# Designing a minibinder for the strands of a beta-propeller

A tyrosine marks one end of this site, offering a binder both an aromatic ring and backbone hydrogen bonds. It belongs to a six-bladed beta-propeller from a Chloroflexota bacterium.

Target sequence: MAPRRSVYVADYGNYRVQRFTSEGVFVSNWGTQGSGDGQFNSASGITIASDGNVYVSDYNNNRVQKFTEHGVYVVAWGTAGAGDGQFSATLGNVAVAPDGSVYVVDGGISRIQKFSEVP

Starting binder, 88 residues: MLSDSDIAGRLSFAWRNDEGNTFQFVLVIDKGGKRVEIAPINPPDDPPPPEEDLDELLRILLRIIRRRFPGIFRRIARRLYRFFRRLR

Predicted starting complex, target first:
Amino acid sequence: MAPRRSVYVADYGNYRVQRFTSEGVFVSNWGTQGSGDGQFNSASGITIASDGNVYVSDYNNNRVQKFTEHGVYVVAWGTAGAGDGQFSATLGNVAVAPDGSVYVVDGGISRIQKFSEVP
Amino acid sequence: MLSDSDIAGRLSFAWRNDEGNTFQFVLVIDKGGKRVEIAPINPPDDPPPPEEDLDELLRILLRIIRRRFPGIFRRIARRLYRFFRRLR
């Protein structure tokens, strides 16, 4: 895996993620409005794991989606709610720790959830 | 934090430096483009970005914002420069 810098942008209002070079030059994008795999109902937060995989908070679908560094859908998890593994419909941020744990911030209920075994 | 009804644009950025560290931030532009908020997103125990990474991120943001919001670019750019100066 090349350690080339890439910039990923979750564009909330346009239901997509865009990838840029470290000089800000557009490379590619993915996403359309919807609830299917690789679709967004507002991509709100985004992070990059140390392995290059990309995690996107899918705001109105109450889920997080995982993609390869090239935007290929891997998996998604989450449903609407306040229980474990559930998310409210608000501005959510996602982060990945060096050990691979995924943290999801659910601002609607002021909660951070940790997922140590993300598929 | 602005409600969705107040937002003209929201861009969340993720970037890896040459050392493999990931940096995240969000840019929120209200209706009319008069308020620009930039918040770094720090997972637990992440160090703050080095100053040279902040310089590079600002350059990237300005290029993307010029493309995305050309009509109000200068207004947004002034707020971005002010915000990044305060982080130094």

The binder's first strand pairs with the target backbone at Y8, A10 and that tyrosine, Y12, while a second strand, loops and a helix add contacts around it. All structures here are computer models, and every outcome is predicted from them rather than measured. Each candidate adds mutations to the parent, the best binder so far.

## The paired strand and its flanking loops

The D18S-like class of surface changes and larger side chains can be tested together, as in the first candidate, D18->S with I41->W, which is predicted to engage the target about as strongly as the parent. Serine gives up a salt bridge to target R5, while tryptophan touches target G92 and hydrogen-bonds to N93. Gains and losses may cancel.

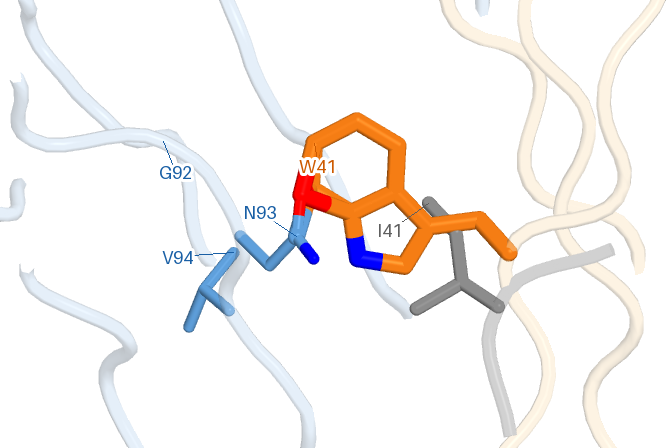
I41->W beside target G92, N93 and V94, with the old side chain gray, the new one orange and target residues blue. Only one of the repeated predictions is pictured each time, with dashes for its possible hydrogen bonds; the description keeps to bonds found in a majority of the models.

L2->F with A14->G pushes predicted binding downward. Binder position 2 has no lasting contact either way. Glycine keeps the backbone pairing with target Y8 but lacks the methyl group that rests against target I46, T47 and I48, the likely cost.

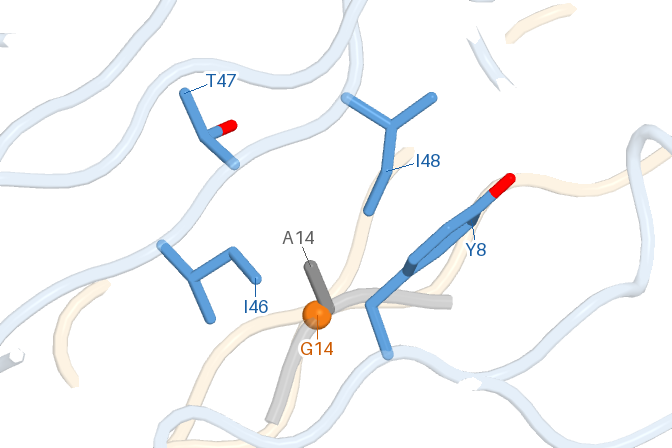
A14->G with target Y8, I46, T47 and I48.

When D4->P, I41->V and R68->Q are introduced, the modelled complex is essentially no different. Proline replaces hydrogen bonds to target Y12 and Y59 with ring packing, and valine still meets target N93. Glutamine drops the salt bridge to target D11, which seems dispensable in this combination.

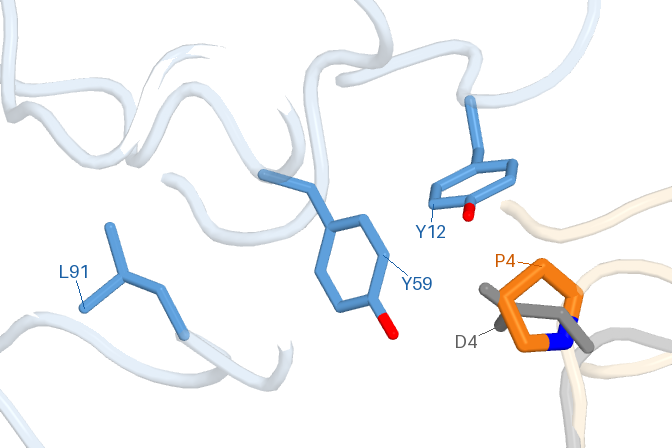
D4->P with target Y12, Y59 and L91.

Judged against the parent, F13->M with A14->D confers greatly diminished predicted binding. No reliable bound arrangement emerges, so the new contacts are unknown. Forcing a charge between target I46 and I48 is a plausible cause, though replacing the ring against target V9 may contribute.

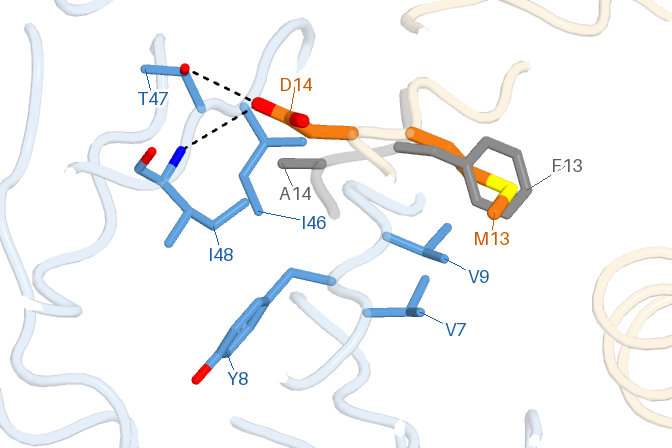
A14->D and F13->M with target V7 to V9 and I46 to I48.

With L2->A, N17->D and Q24->K in place, the binder roughly matches the parent in the prediction. The first two positions contribute little contact. Lysine still lies along target T47 and bonds to the V94 backbone, but loses glutamine's hydrogen bonds to target I46 and T47 at no evident net cost.

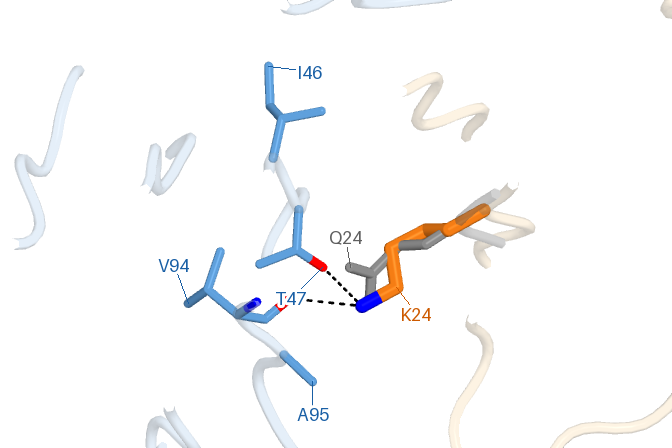
Q24->K with target I46, T47, V94 and A95.

The L2->I, S12->A variant is predicted to engage the target more strongly, and becomes the parent. Binder position 2 remains uninvolved. Alanine keeps the pairing with target A10 and the contact with G45, while binder R10 takes over serine's hydrogen bond to the target S44 backbone. A small nonpolar group may suit this close approach better than a hydroxyl.

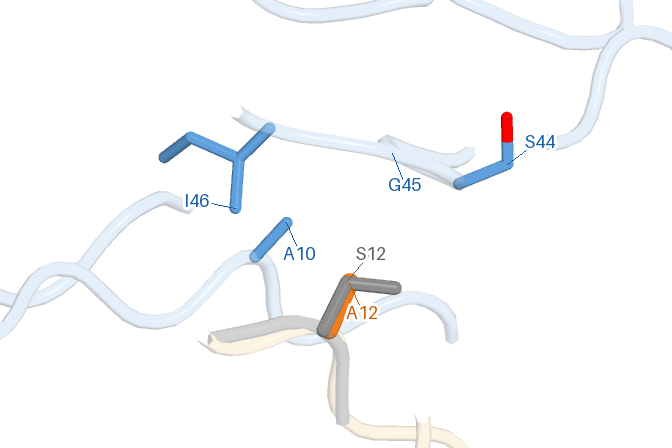
S12->A with target A10, S44, G45 and I46.

## The helix and neighbouring contacts

P43->I with I60->A pushes predicted binding upward, and both mutations are carried forward. Isoleucine reaches target A95, which proline did not hold steadily in the parent. On the helix, alanine trades target V7 and S22 for E23, and binder E56 gains a hydrogen bond to target S22. Added loop packing, a resettled helix or both could explain the gain.

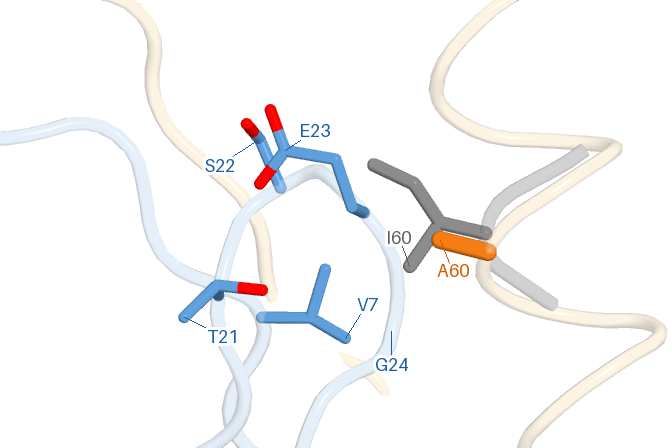
I60->A with target V7 and T21 to G24.

When L11->Q and R68->H are introduced, the modelled complex is weaker. Glutamine hydrogen-bonds to target D11 but puts a polar group against target V9. Histidine exchanges the salt bridge to target D11 for contact with F20. Since the earlier loss of that bridge was tolerated, suspicion leans toward position 11.

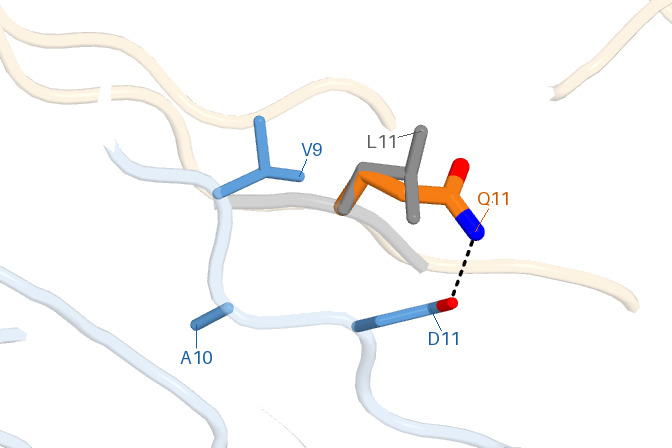
L11->Q with target V9, A10 and D11.

Judged against the parent, D18->E with P47->L confers no real change in predicted binding. Either acid only grazes the start of the target chain, and binder position 47 stays out of steady contact.

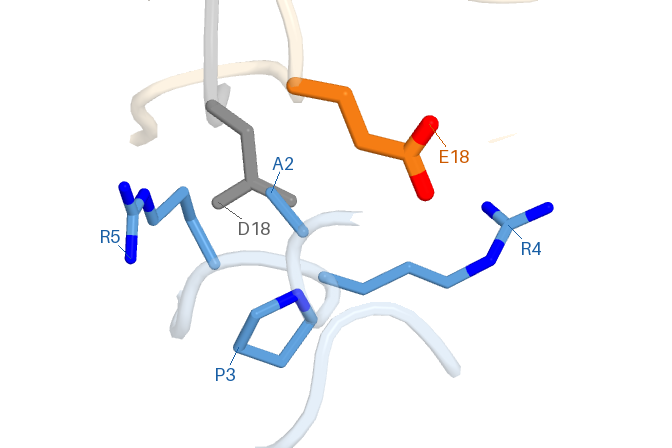
D18->E with target A2, P3, R4 and R5.

With R10->K and D53->R in place, the binder is expected to perform on a par with the parent. Lysine retains the pairing and packing with target Y12, though not the bond to S44. Arginine 53 turns a salt bridge with target R5 into a meeting of like charges, and the contacts do not explain why this is tolerated.

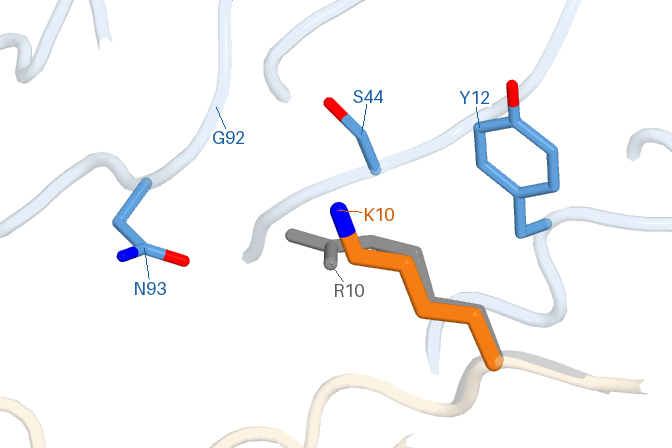
R10->K with target Y12, S44, G92 and N93.

## Where the binder strands meet the target backbone

The A12->L, L57->I variant is predicted to engage the target far less strongly than the parent. Binder position 57 has little contact before or after. Leucine spreads over target A10 and S44 to I46, while binder Q24 loses its hydrogen bonds to the target I46 and V94 backbone. The extra bulk probably wedges the partners apart.

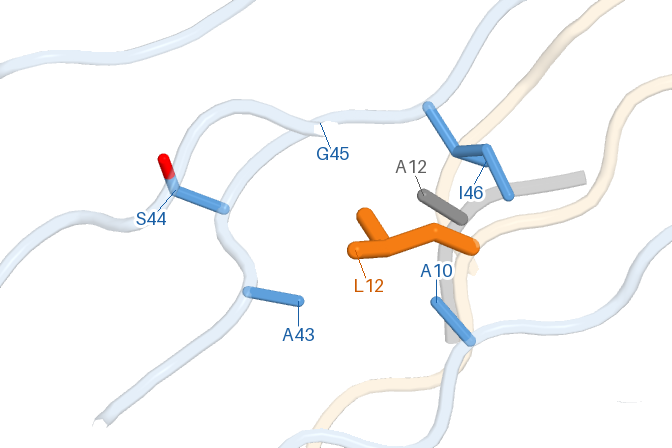
A12->L with target A10 and A43 to I46.

Together, R16->E, E19->R and R68->A push predicted binding sharply downward. Glutamate 16 pairs with the target S6 backbone and still touches I48, but loses arginine's hydrogen bond to I48 and its reach to A49 and S50. Arginine 19 finds no steady partner, and alanine 68 cannot bridge to target D11. The blame cannot be assigned to any one mutation.

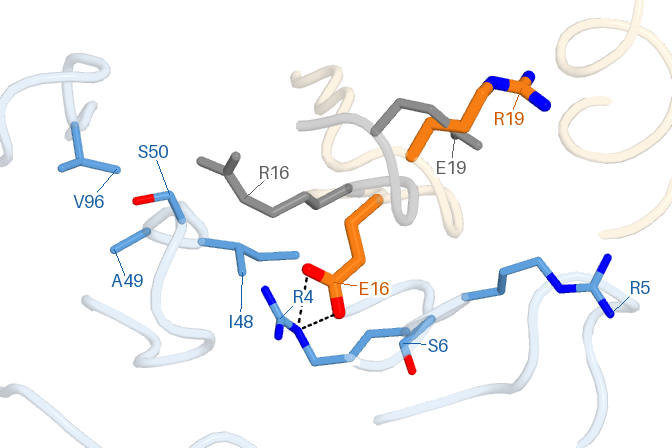
R16->E and E19->R with target R4 to S6, I48 to S50 and V96.

When A12->R, R16->L and I43->L are introduced, the modelled complex is weaker. Arginine 12 hydrogen-bonds to target S44 and N93, leucine 16 touches target P3, I48 and S50, and leucine 43 extends to target A97 and Y103. Yet binder Q24 again loses its bonds to the target backbone, suggesting that position 12 has little room even for a side chain that makes new contacts.

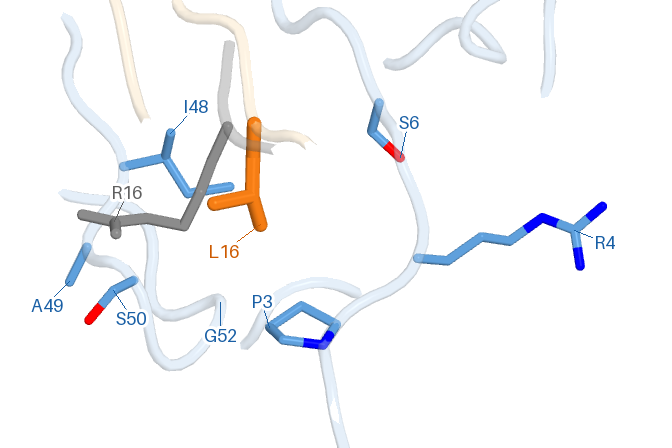
R16->L with target P3, R4, S6, I48 to S50 and G52.

Judged against the parent, F13->W, R16->H and E56->R confer diminished predicted binding. Tryptophan covers target V7 as well as V9, and histidine pairs with target S6 while losing the hydrogen bond to I48. Arginine 56 faces the positive target R5 where glutamate made a salt bridge, and drops the hydrogen bond to S22. That reversal may matter, although a similar one at position 53 was tolerated.

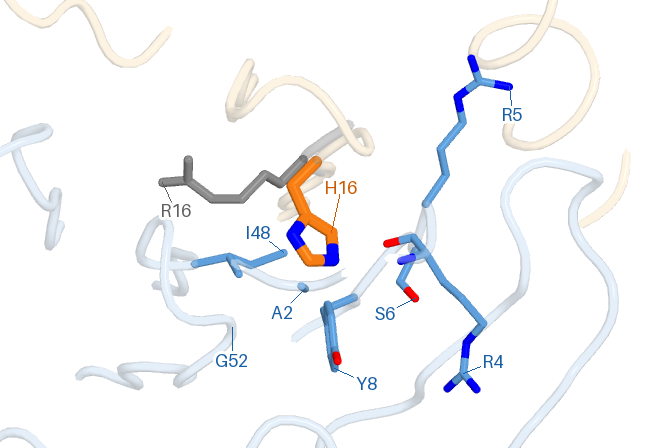
R16->H with target A2, R4 to S6, Y8, I48 and G52.

## The hydrophobic surfaces on either side

With W15->F, R16->E and P44->L in place, the binder is predicted to outperform the parent, and takes its place. Phenylalanine settles against target V7, which tryptophan only brushed. Leucine 44 covers target A95, A97 and Y103 where proline had no steady contact, and binder I43 gains target N93 and V94. Glutamate 16 makes the same contacts as in the earlier, much weaker candidate, so its companions probably decide the outcome, perhaps here through added hydrophobic burial.

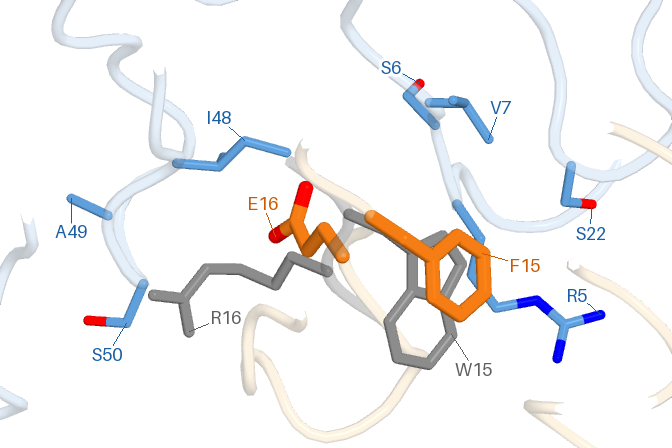
R16->E and W15->F with target R5 to V7, S22 and I48 to S50.

The L11->Y, I43->G variant is predicted to engage the target less strongly than the parent. Tyrosine meets target V9 and D11, as leucine does. Glycine, however, abandons target N93, V94, A95 and V105 and makes the loop more flexible, the likelier source of the loss.

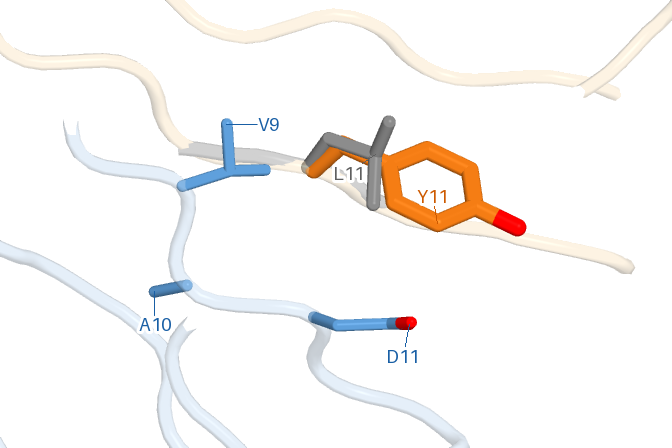
L11->Y with target V9, A10 and D11.

F13->I, D18->E and I76->A leave predicted binding about where it was. Isoleucine only skims target V9, glutamate touches target R5 without aspartate's salt bridge, and binder position 76 makes no steady contact. Apparently position 13 does not require an aromatic ring.

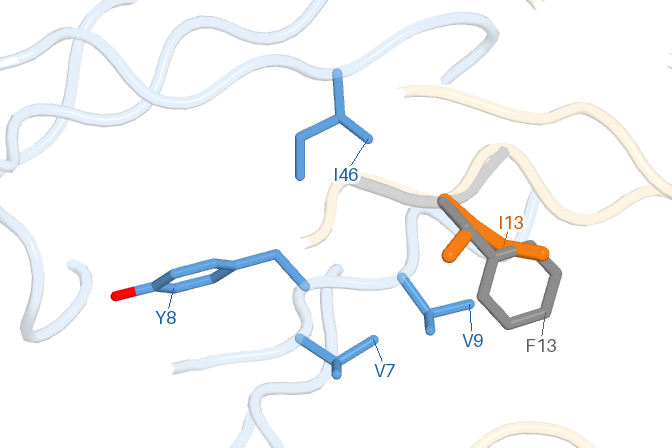
F13->I with target V7, Y8, V9 and I46.

When R10->L and R67->F are introduced, the modelled complex is weaker. Leucine keeps the pairing and packing with target Y12 but loses the bond to S44. Lysine lost that bond without penalty, so a long, positive side chain may be what counts. Phenylalanine 67 also gives up a faint contact with target F26.

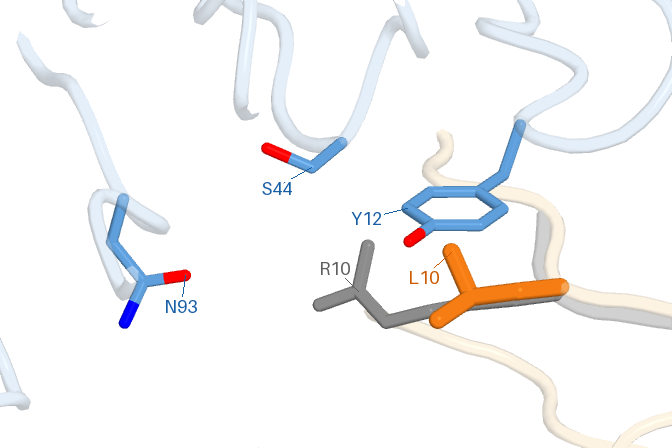
R10->L with target Y12, S44 and N93.

## What the target wants from a binder

The best design carries L2->I, S12->A, W15->F, R16->E, P43->I, P44->L and I60->A. Its interface is modelled with confidence, and its predicted binding is far better than the starting binder's.

Its sequence is: MISDSDIAGRLAFAFENDEGNTFQFVLVIDKGGKRVEIAPINILDDPPPPEEDLDELLRALLRIIRRRFPGIFRRIARRLYRFFRRLR

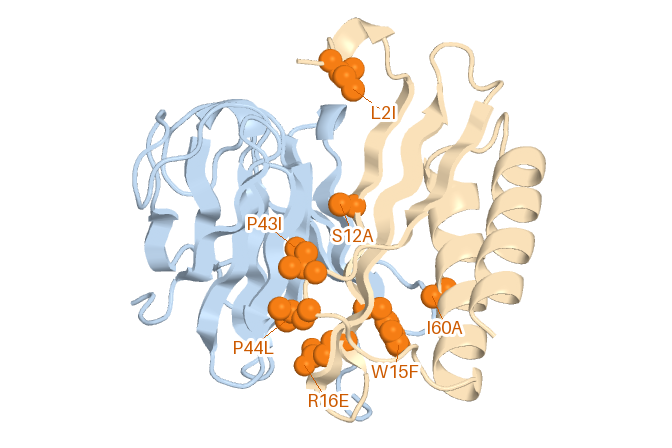
The whole final complex, with the target pale blue, the binder pale orange and side chains that differ from the start as orange spheres.

The predictions favor a strand whose positions 10, 12, 14 and 16 pair with target Y12, A10, Y8 and S6. They favor arginine or lysine at binder position 10, alanine at 12 and 14, and leucine at 11 and phenylalanine at 15 against target V9 and V7. Aliphatic side chains at binder positions 43 and 44 suit the surface around target A95 and Y103. On the helix, the favored design has alanine at 60, with E56 and R68 facing target R5 and D11.

Since mutations came in groups, these preferences are inferences. The predictions argue against bulk at binder position 12, aspartate at 14, and glycine at 14 or 43.